An exposed patch that mixes greasy side chains, backbone polar groups and charges poses an awkward problem: a binder must cover the hydrocarbon without stranding polar atoms away from water. The patch here belonged to a quercetin dioxygenase-like cupin family protein from Actinomycetes, and the starting design was a three-helix minibinder.

Target sequence: MSGRTVDAAAGPDFVPVAEEPSHVELFANDRCRVYEVRLPPGHVTRDHLHHTDTVYVVVRGGTIRSDNLLGTSSPTRPGASAGRLRPAGWLARRLLVGWIRMPAGTVLWQPHREHPVIHRVRVSARNREPVRMLGLELRGSEPAPRLCSQPGVRLESTSEGSATYRLEAAGAVLVPGSGVLTVIRGEAVLPGAARLSLGDTVWIDRPGQLRVEAGAVAVLTLLGR

Starting binder: MEMTESEELSFVKFKQFIIAVMFFYGGDPKNGLTKEEVRELVKDWLESNGSSETSRELLELIK

In silico complex, binder last:
């Protein structure tokens, strides 16, 4: 037994995200652990804990709902004026009622190490297809390299150890280091590799060229060493 | 050059905050924000920082 006794009347059961059945690991290395979440219409996950900084990427969208048991009690607006006194504990009626639509290509970075979340995710039974999302748990904080500016390349998130880009019909893109690539529409090609299509997620180990075909969308998360 | 690096980072961080509010606090009556509260946060940000491009993107996000 660990040093903790669990009372049967204790609070809700939850599991680490790695043990939640819908969160299936694709691969892991010294830079990241990548999992895919596949949520059929009407599915409800177990309650699960996120406590590692994570980049989320929506591969196939849908209408979803997050029910939080534990999480950040009050979101802090980045860059909010220091002169604006808005303490934690906003007004009591705070409702973002119902289901939200999360389209493919949505990117979200969450600093779960400092702001852990325990939640379950529900998928509307009216979705036509399963929702698919990636979670990229970050294992380091060395600065990520950046893509050169070019048409079709857009920064979606950044953290100490990552930079995530949407690549839309970008043509040839020089990838300057290691990262995770997923295709959310159309096709992309890595030199010497198979053609990648919707839902393919691969590790890029070293610098090289990526081709994002006309009409294609891919998401690339670059990681520091 | 439509945005400086600093302006781009500010926009990216604000967008990330809005997405997080919508995703992690949606359906949570204790900690969530109403749609109107989210719209006010976006409006306030756009008044200080907005461009035609960031306005279109944020307004589409919160539809």
């Amino acid at each position: 037994m660990s040093g903790r006794t669990v009372d049967a009347a204790a609070g809700p059961d939850f599991v680490p995200v790695a043990e939640e059945p819908s969160h299936v690991e694709l691969f892991a290395n010294d830079r990241c652990r990548v999992y895919e979440v596949r949520l059929p219409p009407g599915h409800v996950t177990r309650d699960h804990l996120h406590h590692t900084d994570t980049v989320y990427v929506v591969v196939r969208g849908g209408t979803i709902r997050s029910d939080n048991l534990l999480g950040t009690s009050s979101p802090t607006r980045p860059g909010a004026s220091a002169g604006r006194l808005r303490p934690a504990g906003w007004l009591a009626r705070r409702l973002l009622v119902g289901w939200i639509r999360m389209p493919a290509g949505t990117v979200l970075w969450q600093p779960h190490r400092e702001h852990p979340v325990i939640h379950r995710v529900r998928v509307s039974a009216r979705n036509r297809e399963p929702v698919r999302m990636l979670g990229l748990e970050l294992r380091g904080s060395e600065p990520a390299p950046r893509l050169c500016s070019q048409p079709g390349v857009r920064l979606e998130s950044t953290s100490e150890g990552s930079a995530t880009y949407r690549l839309e019909a970008a043509g040839a893109v020089l990838v300057p280091g290691s990262g995770v690539l997923t295709v959310i529409r159309g096709e992309a090609v890595l030199p010497g590799a198979a053609r990648l299509s919707l839902g393919d997620t691969v590790w890029i180990d070293r610098p090289g060229q990526l081709r994002v075909e006309a009409g294609a969308v891919a998401v690339l998360t670059l990681l520091g060493r | 050059m439509e945005m400086t690096e600093s302006e781009e980072l500010s926009f990216v961080k604000f967008k990330q905050f809005i997405i997080a509010v919508m995703f992690f606090y949606g359906g949570d009556p204790k900690n969530g924000l109403t749609k109107e509260e989210v719209r006010e946060l976006v409006k306030d940000w756009l008044e200080s920082n907005g461009s035609s491009e960031t306005s279109r993107e944020l307004l589409e996000l919160i539809k």

Every structure was computed, and every binding outcome was inferred from those structures rather than measured. Each step mutated the baseline, meaning the best binder up to that point.

Step 1 combined p.Val12Tyr and p.Gly27Ile. In helix 1, Val12 had rested on target Leu155 and Ser157, while Gly27, in the following loop, grazed target Leu96, Val97 and Gly98. The predicted binding verdict was much worse. No reliable pose emerged, so crowding by either larger side chain was only a possible explanation.

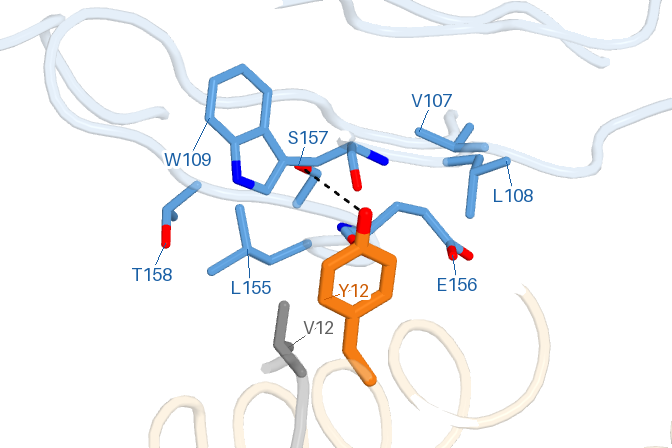
Binder p.Val12Tyr near target Leu155 and Ser157, with the old side chain gray, the new one orange and target residues blue. Each close-up shows one of several predicted models, with close polar atoms joined by dashes; the text follows the consensus of the predictions, so the two can differ.

Step 2 introduced p.Asn31Leu at a loop position with no consistent target contact. Per the model, it probably enhanced recognition, and it became the baseline. Leu31 only brushed target Ser74, but binder Leu33 gained a backbone hydrogen bond with target Val97, while binder Tyr25 left target Thr72. The benefit may have come from how the loop settled.

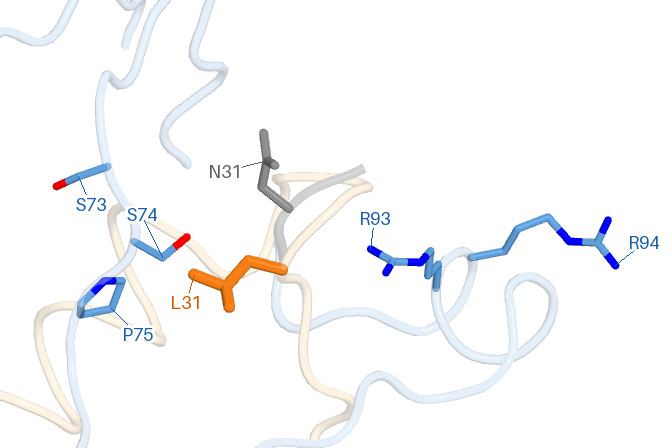
Binder p.Asn31Leu beside target Ser73, Ser74 and Pro75.

Step 3 combined p.Glu8Gln, p.Phe17Asn and p.Leu41Ala. Glu8 had grazed target Leu155, Phe17 had covered target Pro75 through Pro78 and Leu85, and Leu41 had met target Arg77. Predicted affinity was sharply reduced, and the binder could not be placed reliably. Lost hydrophobic surface was a plausible cause, though no mutation was isolated.

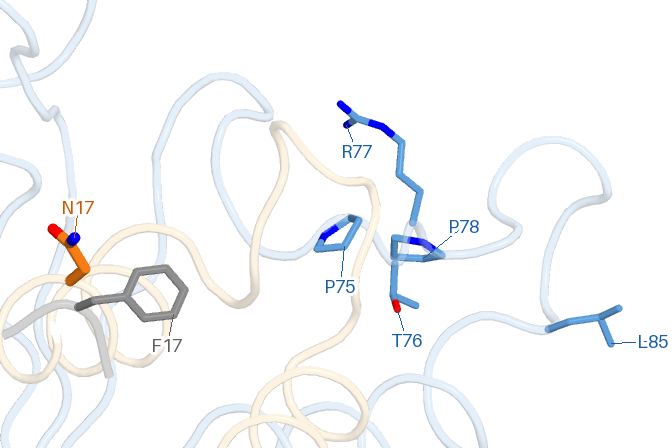
Binder p.Phe17Asn with target Pro75 through Pro78 and Leu85.

Step 4 made p.Leu9Gln in helix 1, where leucine had lightly touched target Leu155 and Thr158. The computed verdict was much worse binding. Gln9 skimmed target Arg154 and Leu155 in a shifted pose. Binder Ile19 and Phe23 gained contacts, but Lys15 lost its salt bridge to target Glu156, and Gln16 its hydrogen bond to target Trp109. The rearrangement probably mattered more than the local chemistry.

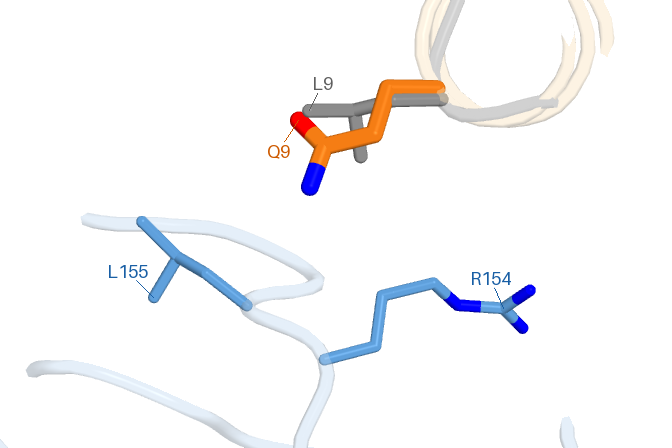
Binder p.Leu9Gln near target Arg154 and Leu155, with the old binder overlaid on the new pose.

Step 5 paired p.Ala20Ser with p.Thr54Arg. Ala20 had just reached target Leu108 and Gln110, while Thr54, in helix 3, had no regular partner. Per the model, the pair probably enhanced recognition, and both were kept. Ser20 hydrogen-bonded to target Gln110. Arg54 bonded to the backbone of target Leu155 and formed a salt bridge with Glu156, despite lying against the target's likewise positive Arg154. Binder Glu8 also engaged target Leu155. Either mutation's polar pairing could have supplied the gain.

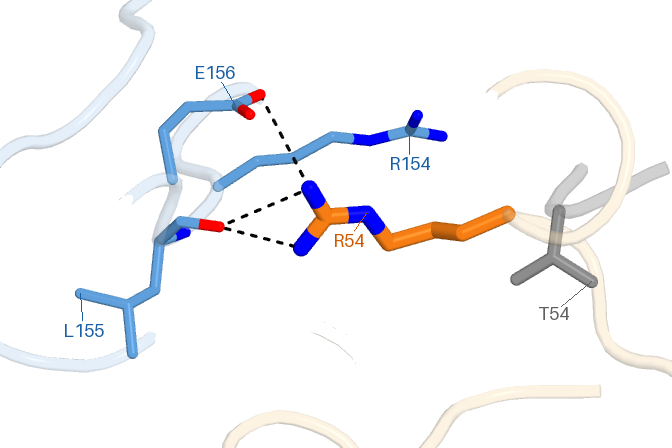
Binder p.Thr54Arg with target Arg154, Leu155 and Glu156.

Step 6 combined p.Phe24Tyr, p.Tyr25Ile and p.Leu33Tyr. Phe24 had nestled among target Tyr56, Leu108, Gln110, His112, Val117 and His119. Tyr25 had grazed target Asn68 and Val117, and Leu33 target Val97. Predicted affinity was reduced. Tyr24 kept most neighbours but lost target Tyr56, Ile25 only brushed target Asn68, Tyr33 found no partner, and the pose moved. The added hydroxyl at position 24 may have fitted poorly, but it was not tested alone.

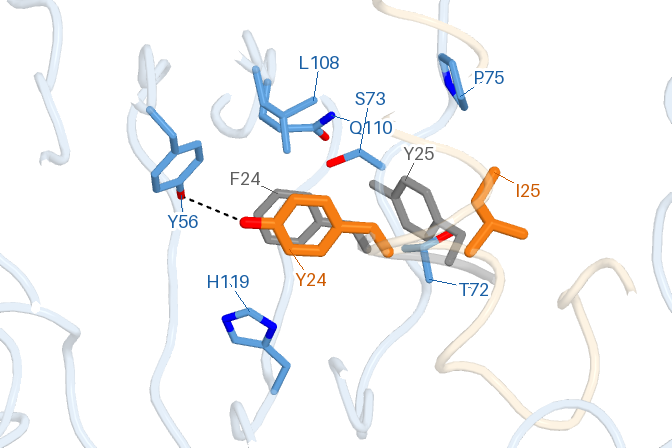
Binder p.Phe24Tyr and p.Tyr25Ile near target Tyr56, Pro75 and His119.

Step 7 brought p.Phe17Lys, p.Leu33Ala and p.Lys35Arg. Phe17 by then had no stable contact, while Leu33 grazed target Val97 and Lys35 leaned on it. The predicted binding verdict was an improvement, and all three joined the baseline. Lys17 lay against target Thr76, Arg35 added a hydrogen bond to the backbone of target Trp99, and binder Ala33 and Gly27 bonded backbone to backbone with target Val97. Together, the mutations probably secured the binder's loop.

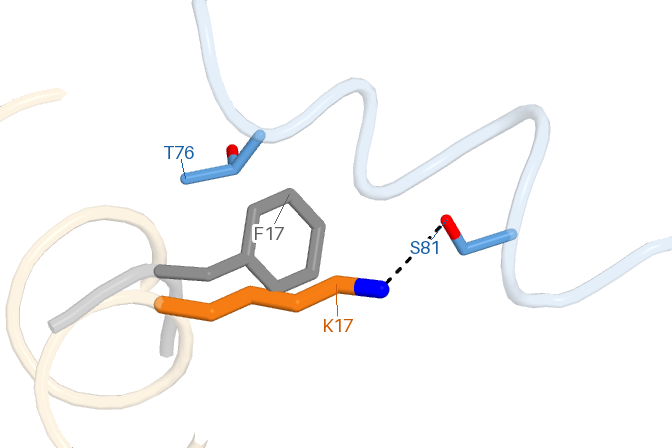
Binder p.Phe17Lys with target Thr76 and Ser81.

Step 8 combined p.Leu9Gln, p.Lys30Glu and p.Thr34Ser. Leu9 had contacted target Thr158, Lys30 nothing consistently, and Thr34 target Leu95 and Leu96. Per the model, the set probably impaired recognition. Gln9 and Ser34 made only glancing contacts, Glu30 stayed free, and the bond to target Val97 passed from binder Gly27 to Gly26. Small packing losses may have added up.

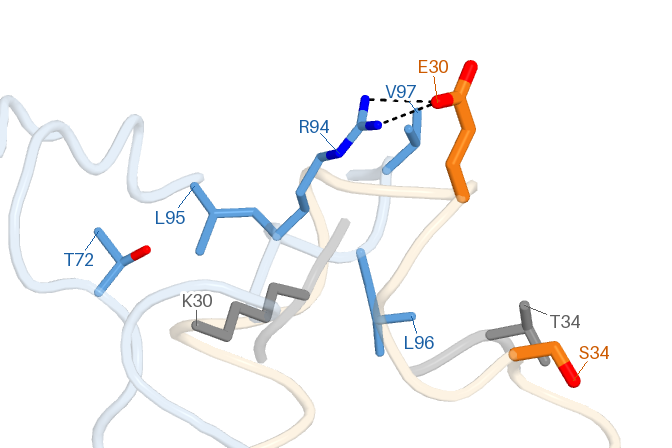
Binder p.Thr34Ser and p.Lys30Glu near target Thr72, Leu95 and Leu96.

Step 9 paired p.Val21Ile with p.Thr34Ser. Val21 had sat against target Pro78, and Thr34 against target Leu95 and Leu96. Predicted affinity was essentially unchanged, so the baseline stayed. Ile21 lost its contact and Ser34 loosened, while binder Phe23 gained target Leu108. Neither original contact appeared indispensable.

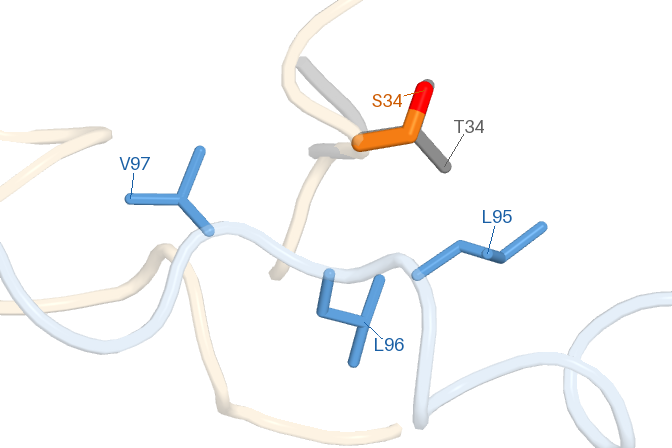
Binder p.Thr34Ser with target Leu95, Leu96 and Val97.

Step 10 made p.Glu37Ala in helix 2, where glutamate had formed a salt bridge with target Arg86. The modelled verdict was worse binding. Ala37 found no partner, the pose shifted, and binder Gly27 and Leu31 lost target Val97 and Ser73, respectively. The charge pair had probably helped position the neighbouring loop.

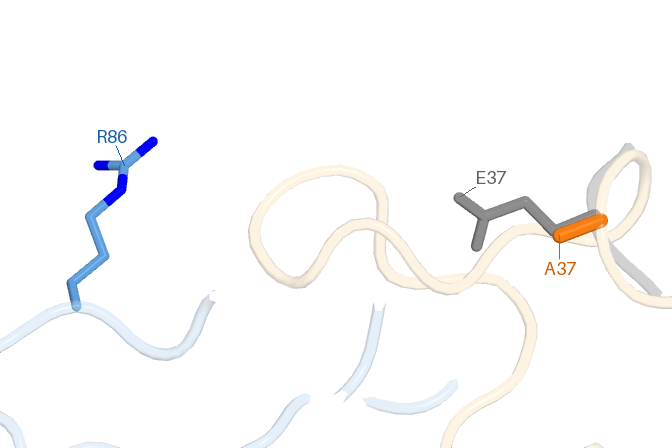
Binder p.Glu37Ala with target Arg86.

Step 11 combined p.Phe24Met, p.Glu37Asp and p.Arg54Ala. Phe24 had filled its pocket beside target Tyr56, Glu37 had paired with target Arg86, and Arg54 had engaged target Arg154 through Glu156. Per the model, recognition was probably impaired. Asp37 preserved the salt bridge, but Met24 lost target Tyr56 and Leu108, and Ala54 disengaged. Losing the ring, the arginine or both was the likelier cause.

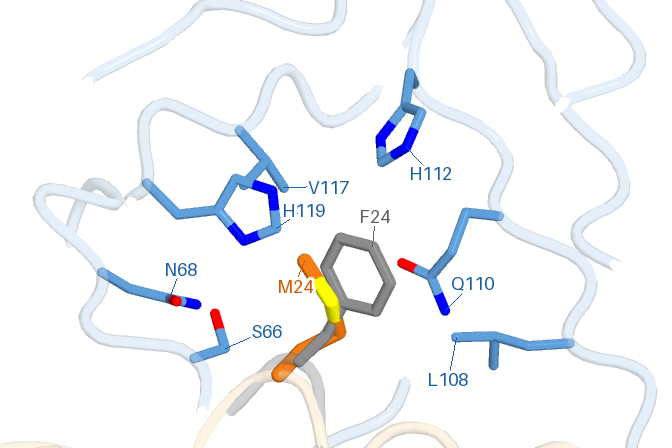
Binder p.Phe24Met among target Leu108, Gln110, Val117 and His119.

Step 12 tested p.Lys30Glu alone, at a loop position lacking a stable partner. Expected affinity was about the same, and the mutation was not kept. Glu30 barely reached target Arg77 and Arg86, apparently too loosely for the opposite charges to matter.

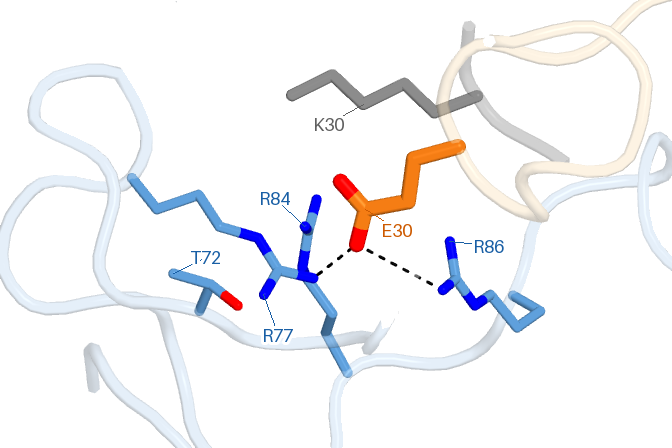
Binder p.Lys30Glu near target Arg77, Arg84 and Arg86.

Step 13 paired p.Met22Leu with p.Trp45Phe. Met22 had spanned target Val97 and Ile100, whereas Trp45, in helix 2, had no lasting target contact. The predicted binding verdict was worse. Leu22 retained only target Ile100, Phe45 remained uninvolved, and binder Phe23 and Tyr25 lost some packing. Branched leucine may have fitted less well than flexible methionine, or the smaller ring may have altered the binder's own fold.

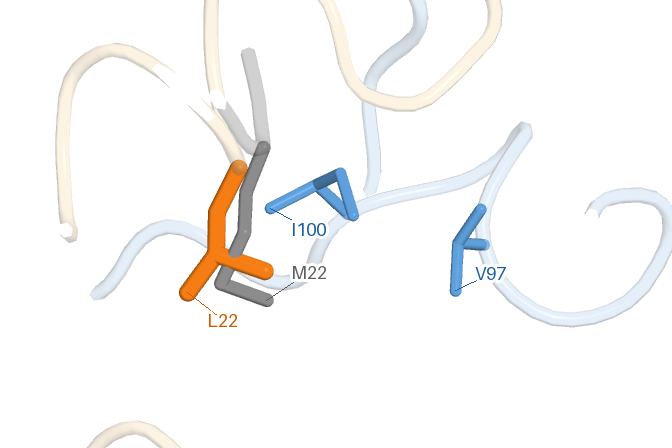
Binder p.Met22Leu with target Val97 and Ile100.

Step 14 applied p.Leu9Gln alone to the current baseline, in which Leu9 lay against target Thr158. Per the model, it probably left recognition intact, and leucine stayed. Gln9 grazed target Arg146 and Leu155. The contrast with step 4 suggested that contacts acquired since then held the pose more securely.

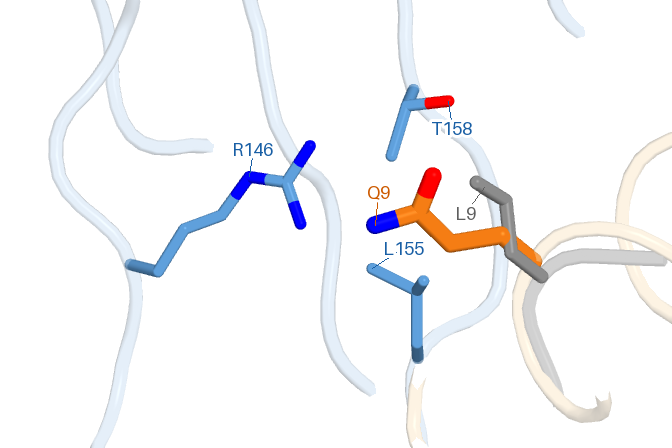
Binder p.Leu9Gln with target Arg146, Leu155 and Thr158.

Step 15 combined p.Ser10Lys, p.Thr34Ser and p.Val42Ile. Of the old residues, only Thr34 had consistently touched the target, at Leu95 and Leu96. Predicted affinity was reduced. None of the replacements held a contact, and the pose shifted, separating binder Gly27 from target Val97. Since Ser34 had been tolerated in step 9, the other mutations or the combination probably acted indirectly; the contacts did not show how.

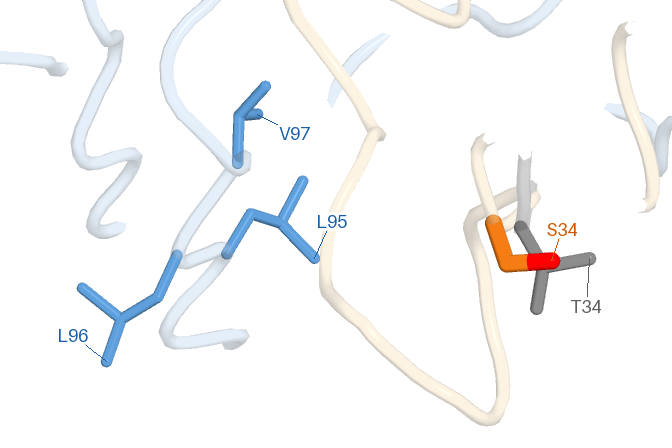
Binder p.Thr34Ser near target Leu95 through Val97.

Step 16 brought p.Gln16Trp, p.Phe23Leu and p.Tyr25Leu. Gln16 had hydrogen-bonded to the target backbone at Val107, Trp109 and Glu156. Phe23 had sat among target Ile64, Ser66, Ile100, Met102 and Val121, and Tyr25 against target Ser74, Pro75 and Val117. The computed verdict was far worse binding, with no dependable pose. Bulky tryptophan probably could not replace the amide's bonds, although removing the aromatic rings at positions 23 and 25 could also have contributed.

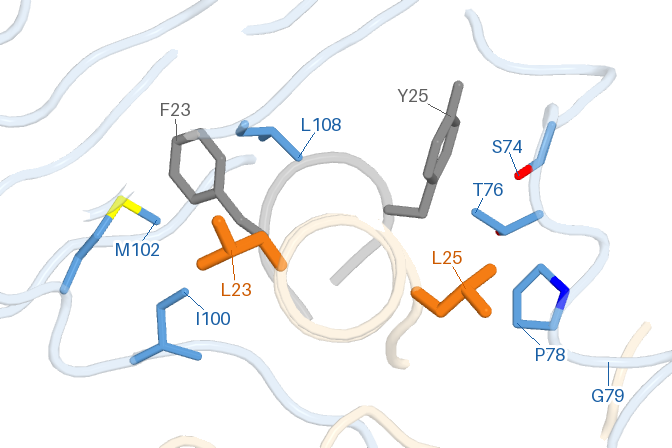
Binder p.Phe23Leu and p.Tyr25Leu near target Ser74, Ile100 and Met102, with the variant overlaid on the earlier pose.

Step 17 made p.Gly26Thr in the loop, where glycine had skimmed target Ser66 and Val97. Per the model, it probably impaired recognition severely. Thr26 held no contact, and binder Gly27 and Glu8 lost their hydrogen bonds to target Val97 and Leu155, respectively. Glycine may have allowed a backbone turn that branched threonine resisted.

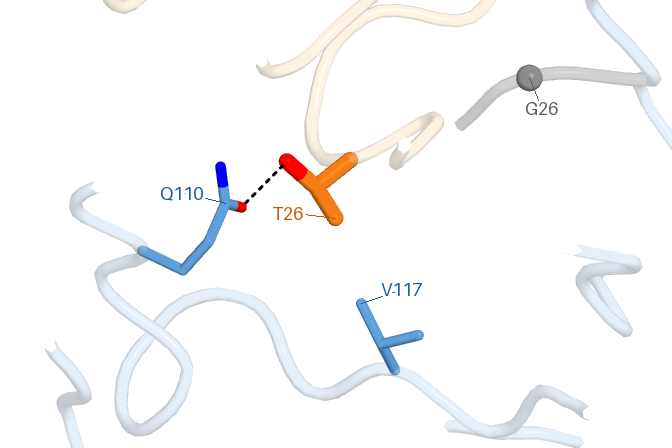
Binder p.Gly26Thr with target Gln110 and Val117, the old binder overlaid on the new pose.

Step 18 combined p.Phe23Ile, p.Phe24Gly and p.Arg54Met. The rings had occupied the target surfaces around Ile100 and Tyr56, respectively, and Arg54 had paired with target Glu156. Predicted affinity was reduced. In a shifted pose, Ile23 kept only target Ile100 and Met102, Gly24 grazed target Asn68 and Thr72, and Met54 disengaged. Lost aromatic packing and lost charge pairing were both plausible causes.

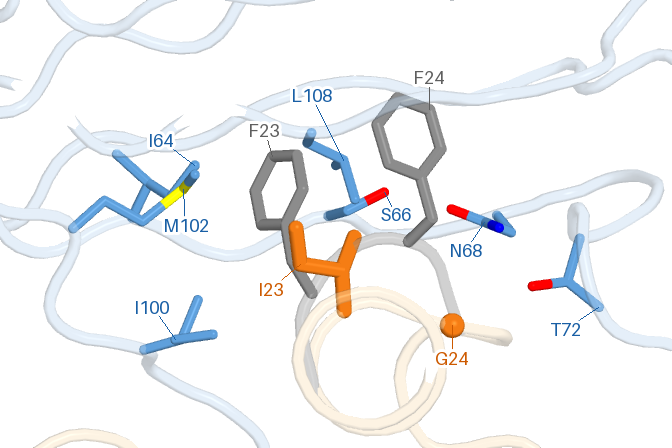
Binder p.Phe24Gly and p.Phe23Ile near target Asn68, Ile100 and Met102.

The best design overall came from step 7 and carried p.Phe17Lys, p.Ala20Ser, p.Asn31Leu, p.Leu33Ala, p.Lys35Arg and p.Thr54Arg. It was predicted to bind far better than the start, with a confidently modelled interface.

Final binder: MEMTESEELSFVKFKQKIISVMFFYGGDPKLGATREEVRELVKDWLESNGSSERSRELLELIK

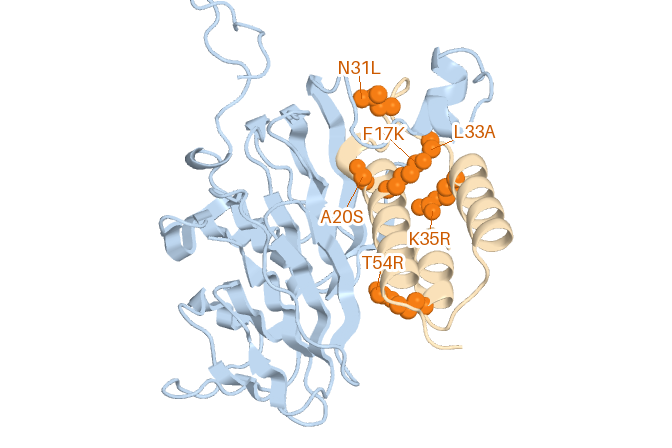
The whole final complex, with the target pale blue, the binder pale orange and side chains differing from the start as orange spheres.

The predictions favored a binder whose first helix carried the interface, with an amide at Gln16 to meet the target backbone, flexible Met22, and aromatic rings at positions 23 to 25 over the hydrophobic centre. Polar partners complemented these: small Ser20 for target Gln110, Arg35 for the backbone of target Trp99, an acid at position 37 for target Arg86, and Arg54 for target Glu156. Most of those preferences rested on grouped mutations. Single mutations supported Glu37, Gly26 and hydrophobic Leu31, each apparently helping the loop lie against target Val97.

The predictions argued against threonine at binder position 26 and alanine at 37, and against combinations that added bulk at 12 and 27 or stripped the central rings. Position 30 tolerated a charge reversal on its own, whereas changes at 9 and 34 depended on the rest of the design.